# Side-chain changes in a nanobody against Bacillales thioredoxin

The surface this nanobody covered on a Bacillales thioredoxin was mostly loops, with some helix and a little strand. It combined a tryptophan and a patch of aliphatic side chains with several acidic residues.

Target sequence: MVKELRANEFDTLVKAEEKPVVLKFTADWCPGCKQLAPIVESVAEELEEEIAFYHVDVDEELEFAQQYQVMSIPTLILFKNGEEADRVTAPEASEEVVRDFSSQ

Starting nanobody: EVQLVESGGGVVQPGGSLRLSCAASGFPVSEHGMYWYRQAAGIERELIAAIRLDAPPSYVDSVKGRFTISRDNSENTMYLQMNSLRAEDTGLYYCATVGDDEGGRIARYWGQGTLVTVSS

Folding the sequences together gives this model.
Amino acid sequence: MVKELRANEFDTLVKAEEKPVVLKFTADWCPGCKQLAPIVESVAEELEEEIAFYHVDVDEELEFAQQYQVMSIPTLILFKNGEEADRVTAPEASEEVVRDFSSQ
Amino acid sequence: EVQLVESGGGVVQPGGSLRLSCAASGFPVSEHGMYWYRQAAGIERELIAAIRLDAPPSYVDSVKGRFTISRDNSENTMYLQMNSLRAEDTGLYYCATVGDDEGGRIARYWGQGTLVTVSS
């Protein structure tokens, strides 16, 4: 399962991580987020050994989301070596789209 | 449009009780994290209580055991029951939530606040 990331864990789980990291910014009240969640869970399980996945709850981490200029949800951000490599807002809820984004 | 309106503040003696209300519109309180903040004179707003769907309510140490956050989904309203009030509880009380604005941008929303004065 995709684990929750709190803002104070970013240095440890993202900056120190040698694998690429995908953060999913999300909230329980967001319909598009609900559609995307099972897709990301499936891709995260498929790519478990190659890519780390976390979700960030904007209800609890709004300031962290604002720090990365996440203006709407869902948003995926790909990090490599602790730096943002790409992002997508409101991606199509399909495994192909999420897999291709995450594996670049 | 997301709107929050606090009510229930007033003047009360130490040891007394008040119940604050936060009437919400534009979103269902049952689907959002809801928060109470307090602002004493000359101090930044302080989160004091929170309630979410999938977690027990949380409180800062200074109000634990005295304050209870709750919500009534049928009235679309959040409450803060404040018991054993102390002079240091005096301040403006705000409710807050996170949601979308009309442009689809995430933001924190605030009410205008309700004043609680604890004095003898």

All structures and binding changes were computed, and none was confirmed by measurement. Numbering runs sequentially along each chain, without an antibody scheme. Each mutant was built on and compared with the baseline, meaning the best design up to that point.

## Ile106Leu

Ile106, in the nanobody's CDR3, rested against target Val58, Leu62 and Ile73 and shared a backbone hydrogen bond with Met71. Our model estimated that changing it to leucine diminished binding. Leucine kept those contacts and also packed against target Trp29, Met71 and Ser72, so isoleucine's shape may have mattered more than extra contact.

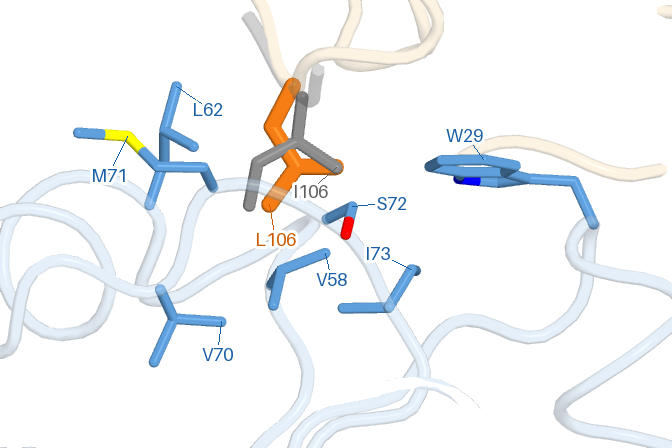
Ile106Leu, with the old side chain gray, the new one orange, and target residues including Val58, Leu62 and Ile73 blue. In every panel, a dashed line is a polar contact in that particular model; some don't hold up in repeat predictions, and the text doesn't count them.

## Arg108Tyr

Arg108 in CDR3 lay against target Leu62 and formed a salt bridge with Glu63. The modeling suggested that tyrosine here greatly loosened binding. The mutant could not be placed reliably on the target, possibly because a neutral ring cannot replace the charge pair.

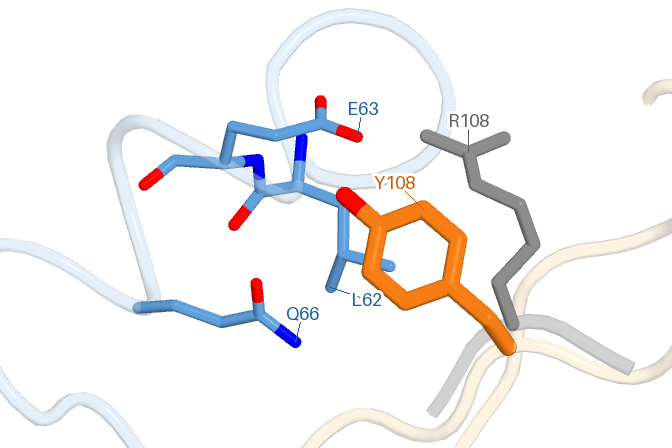
Arg108Tyr overlaid on the baseline pose, with target Leu62, Glu63 and Gln66.

## Asp54Asn

Asp54 in CDR2 sat near another negative charge, target Asp28. The asparagine mutant was predicted to bind about as well as the baseline and was not kept. Asn54 hydrogen-bonded to Asp28, but relieving the apparent repulsion seemed to count for little.

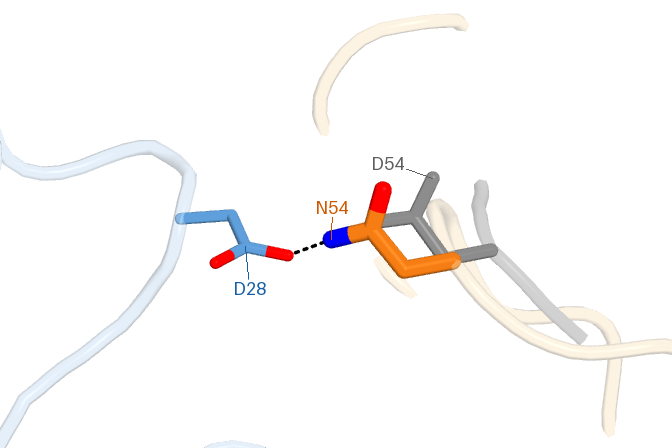
Asp54Asn beside target Asp28.

## Arg105Trp

Arg105 in CDR3 only grazed target Met71. Our model estimated that tryptophan left binding essentially unchanged, so arginine stayed. The indole packed against Met71, a reasonable pairing of ring and sulfur-containing side chain that brought no evident gain.

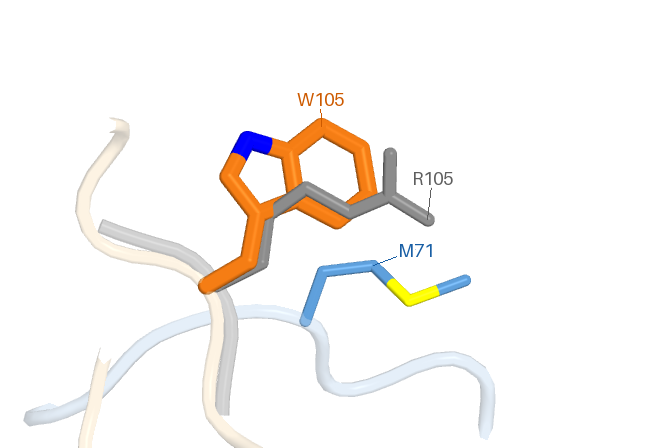
Arg105Trp beside target Met71.

## Ile106His

Histidine replaced the CDR3 isoleucine that sat among target Val58, Leu62 and Ile73. The calculation suggested much looser binding than the baseline's. No dependable complex emerged, and a flat, polar imidazole was probably a poor match for this aliphatic patch.

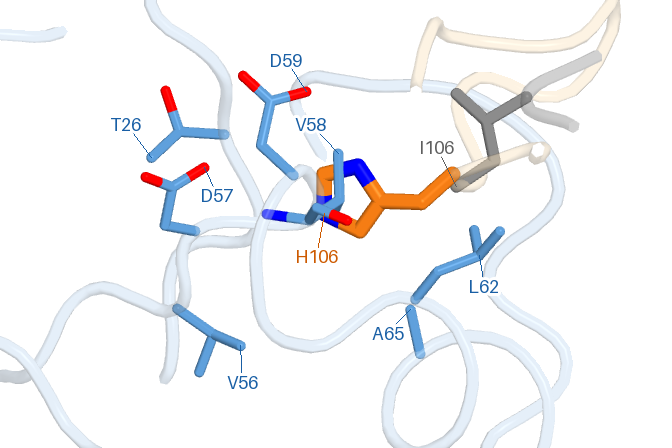
Ile106His overlaid on the baseline pose, with target residues including Val58, Asp59 and Leu62.

## Arg108Phe

Phenylalanine took the place of the CDR3 arginine that contacted target Leu62 and Glu63. This mutant was predicted to be a far weaker binder. Its placement was uncertain, but a phenyl ring, however suited to leucine, would presumably offer the glutamate nothing.

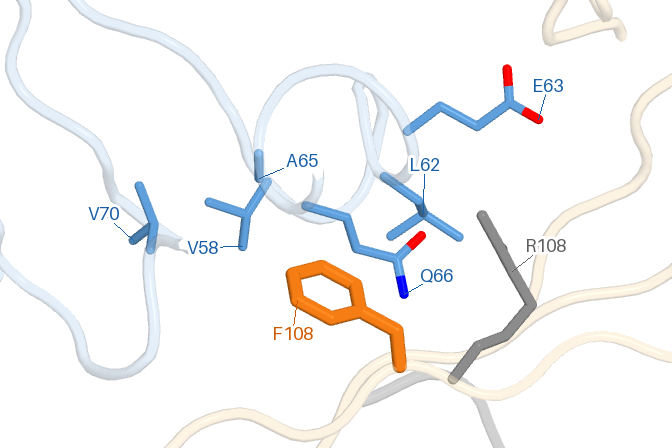
Arg108Phe with target residues including Leu62, Glu63 and Gln66.

## Gly104Val

Gly104 in CDR3 made only glancing contact with target Met71 and Ser72. By our model's estimate, valine made little difference to binding, and it was not adopted. It stayed just as peripheral, suggesting that the added side chain had little within reach.

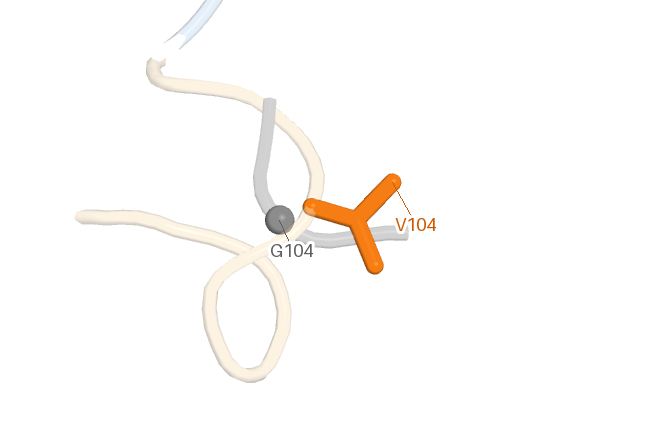
Gly104Val, with no target residue near enough to be drawn.

## Arg105Gly

This change removed the CDR3 side chain that brushed target Met71. The modeling pointed to a large loss of binding and gave no trustworthy arrangement. So faint a contact does not explain the drop, although glycine may have altered the loop's conformation.

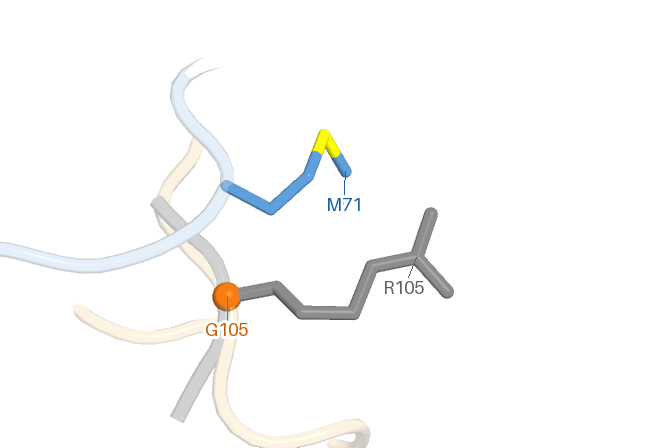
Arg105Gly beside target Met71.

## Val98Ile

Val98 in CDR3 nestled against target Asp59 and Leu62. The isoleucine mutant was predicted to be a weaker binder. It kept both contacts and added a backbone hydrogen bond to target Trp29, which nanobody Ile106 now also touched. Those gains do not account for the loss, but the extra carbon may have strained a close fit.

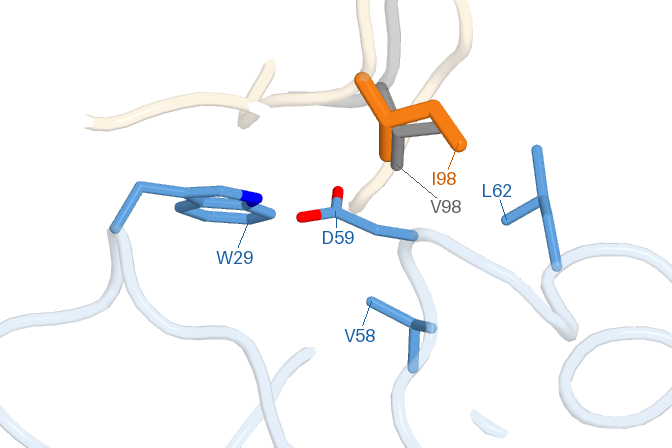
Val98Ile with target Trp29, Val58, Asp59 and Leu62.

## Arg108Leu

Leucine replaced the CDR3 arginine that lay along target Leu62 and paired with Glu63. Our model estimated that this sharply diminished binding, and it found no reliable pose. As with tyrosine and phenylalanine, the missing positive charge was the likeliest cause.

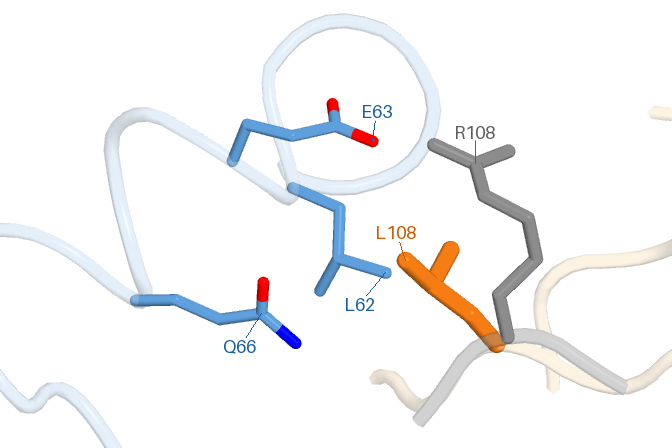
Arg108Leu overlaid on the baseline pose, with target Leu62, Glu63 and Gln66.

## Val98Leu

Here the CDR3 valine touching target Asp59 and Leu62 became leucine. The modeling suggested far looser binding, with the geometry left unresolved. Leucine is larger than valine and lacks the beta branch that isoleucine retains, so both size and branching may have mattered.

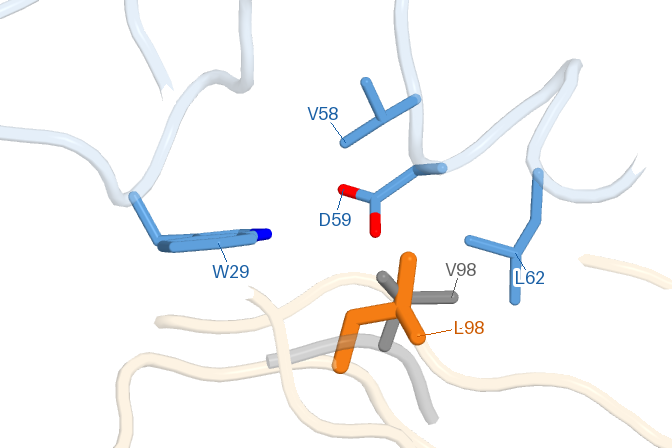
Val98Leu with target Trp29, Val58, Asp59 and Leu62.

## Asp100Leu

Asp100 in CDR3 leaned on target Trp29. With leucine there, the nanobody was predicted to be a weaker binder, and its position on the target was doubtful. Leucine usually suits a tryptophan neighbor, but aspartate may have supported the loop or better tolerated exposure to water.

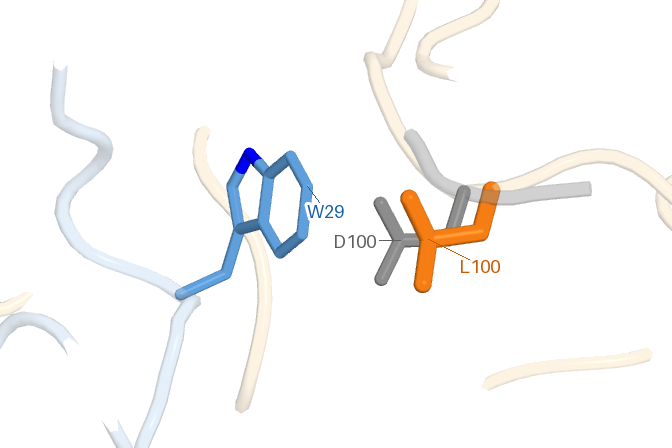
Asp100Leu beside target Trp29.

## Arg105Phe

Phenylalanine replaced the CDR3 arginine that skimmed target Met71. Our model estimated a steep fall in binding and did not settle on a complex. Since tryptophan had been tolerated, neither lost charge nor ring bulk alone accounts for this, and the contacts leave it unexplained.

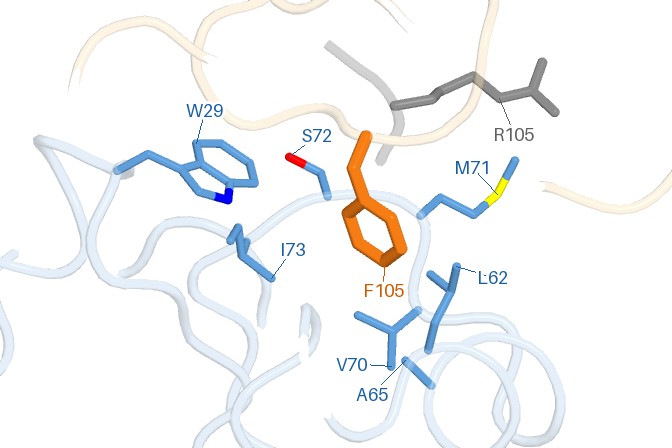
Arg105Phe with target residues including Trp29, Met71 and Ile73.

## Gly33Asn

In the baseline, still the starting sequence, Gly33 of CDR1 scarcely reached target Asp59. The modeled complex suggested that asparagine tightened binding, and this mutant became the baseline.

Asn33 packed against Asp59 and hydrogen-bonded to it, probably helping by giving that acidic residue a polar partner. Elsewhere, nanobody Ile106 gained contact with target Trp29. Nanobody Tyr35 lost its hydrogen bond to the Asp59 backbone, and nanobody Arg52 stopped packing against target Glu60.

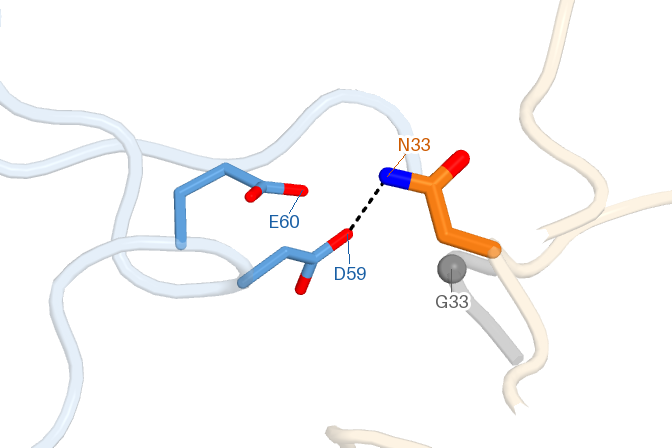
Gly33Asn with target Asp59 and Glu60.

## His32Tyr

His32 in CDR1 lay against target Trp29. Built on the Asn33 baseline, the tyrosine mutant was predicted to be a stronger binder and was carried forward.

Tyr32 kept the Trp29 contact, while nanobody Tyr35 gained packing against target Asp59. The larger, less polar ring may have covered the indole better, and the adjustment at Tyr35 may also have contributed.

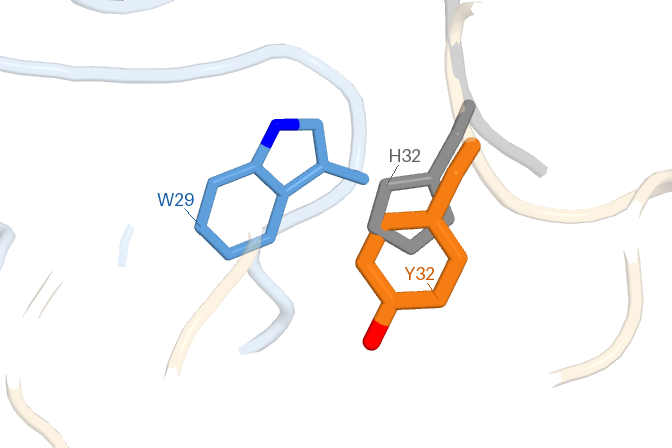
His32Tyr beside target Trp29.

## Arg52Asn

In the updated baseline, Arg52 of CDR2 formed salt bridges with target Asp28, Asp57 and Glu60. Our model estimated that asparagine greatly diminished binding. No convincing pose was found, and a short, neutral amide presumably could neither span this acidic cluster nor offset its charge.

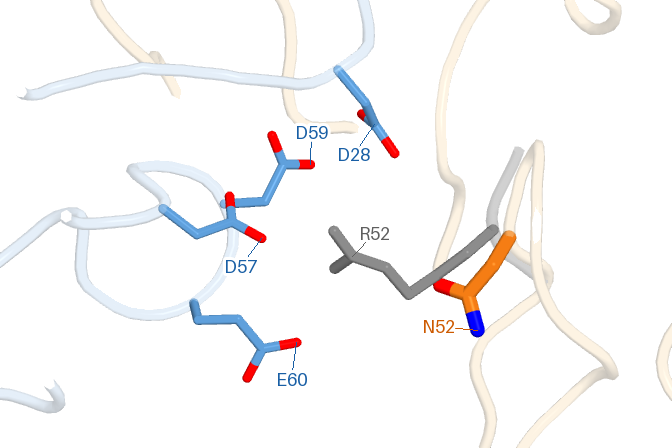
Arg52Asn overlaid on the baseline pose, with target Asp28, Asp57, Asp59 and Glu60.

## Gly99Leu

Gly99 in CDR3 sat at the fringe of target Trp29. The modeled complex suggested that leucine left binding about the same, so glycine stayed. Leu99 hardly touched the tryptophan either, so its bulk apparently added no useful packing.

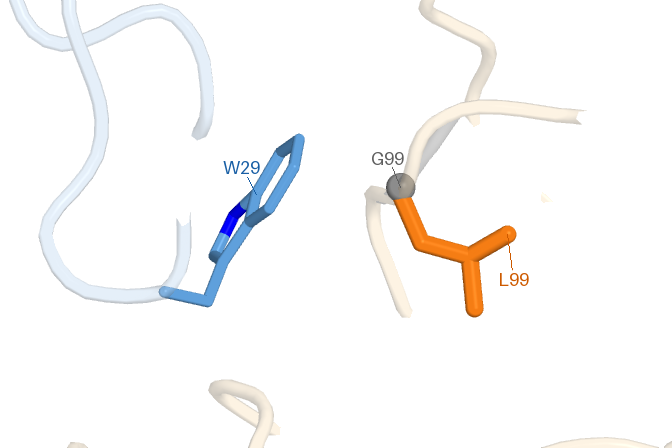
Gly99Leu beside target Trp29.

## The resulting nanobody and what this surface favored

The best design carried His32Tyr and Gly33Asn. It was predicted to bind far better than the starting nanobody, with a confidently modeled interface.

Final sequence: EVQLVESGGGVVQPGGSLRLSCAASGFPVSEYNMYWYRQAAGIERELIAAIRLDAPPSYVDSVKGRFTISRDNSENTMYLQMNSLRAEDTGLYYCATVGDDEGGRIARYWGQGTLVTVSS

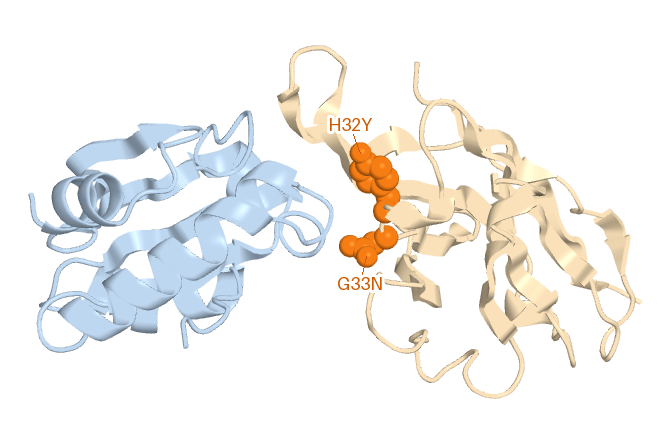
The whole final complex, with the target pale blue, the nanobody pale orange, and His32Tyr and Gly33Asn as orange spheres.

On the target's acidic residues, the predictions favored positive charges and hydrogen-bond donors. Nanobody Arg52 met the cluster of Asp28, Asp57 and Glu60, and nanobody Arg108 met Glu63. In the final model, the nanobody's Asn33 hydrogen-bonded to target Asp28 and Asp59, and its Tyr35 also bonded to Asp59.

On the nonpolar surface, they favored particular shapes. Tyrosine at nanobody position 32 suited target Trp29, compact valine at 98 fitted beside target Asp59, and isoleucine at 106 matched target Val58, Leu62 and Ile73 while bonding to the Met71 backbone.

Within the nanobody, added bulk at 99 or 104 and neutralizing Asp54 brought no predicted benefit. The predictions argued against removing the charge at 52 or 108, enlarging Val98, swapping Ile106 for leucine or histidine, placing leucine at 100, or putting glycine or phenylalanine at 105.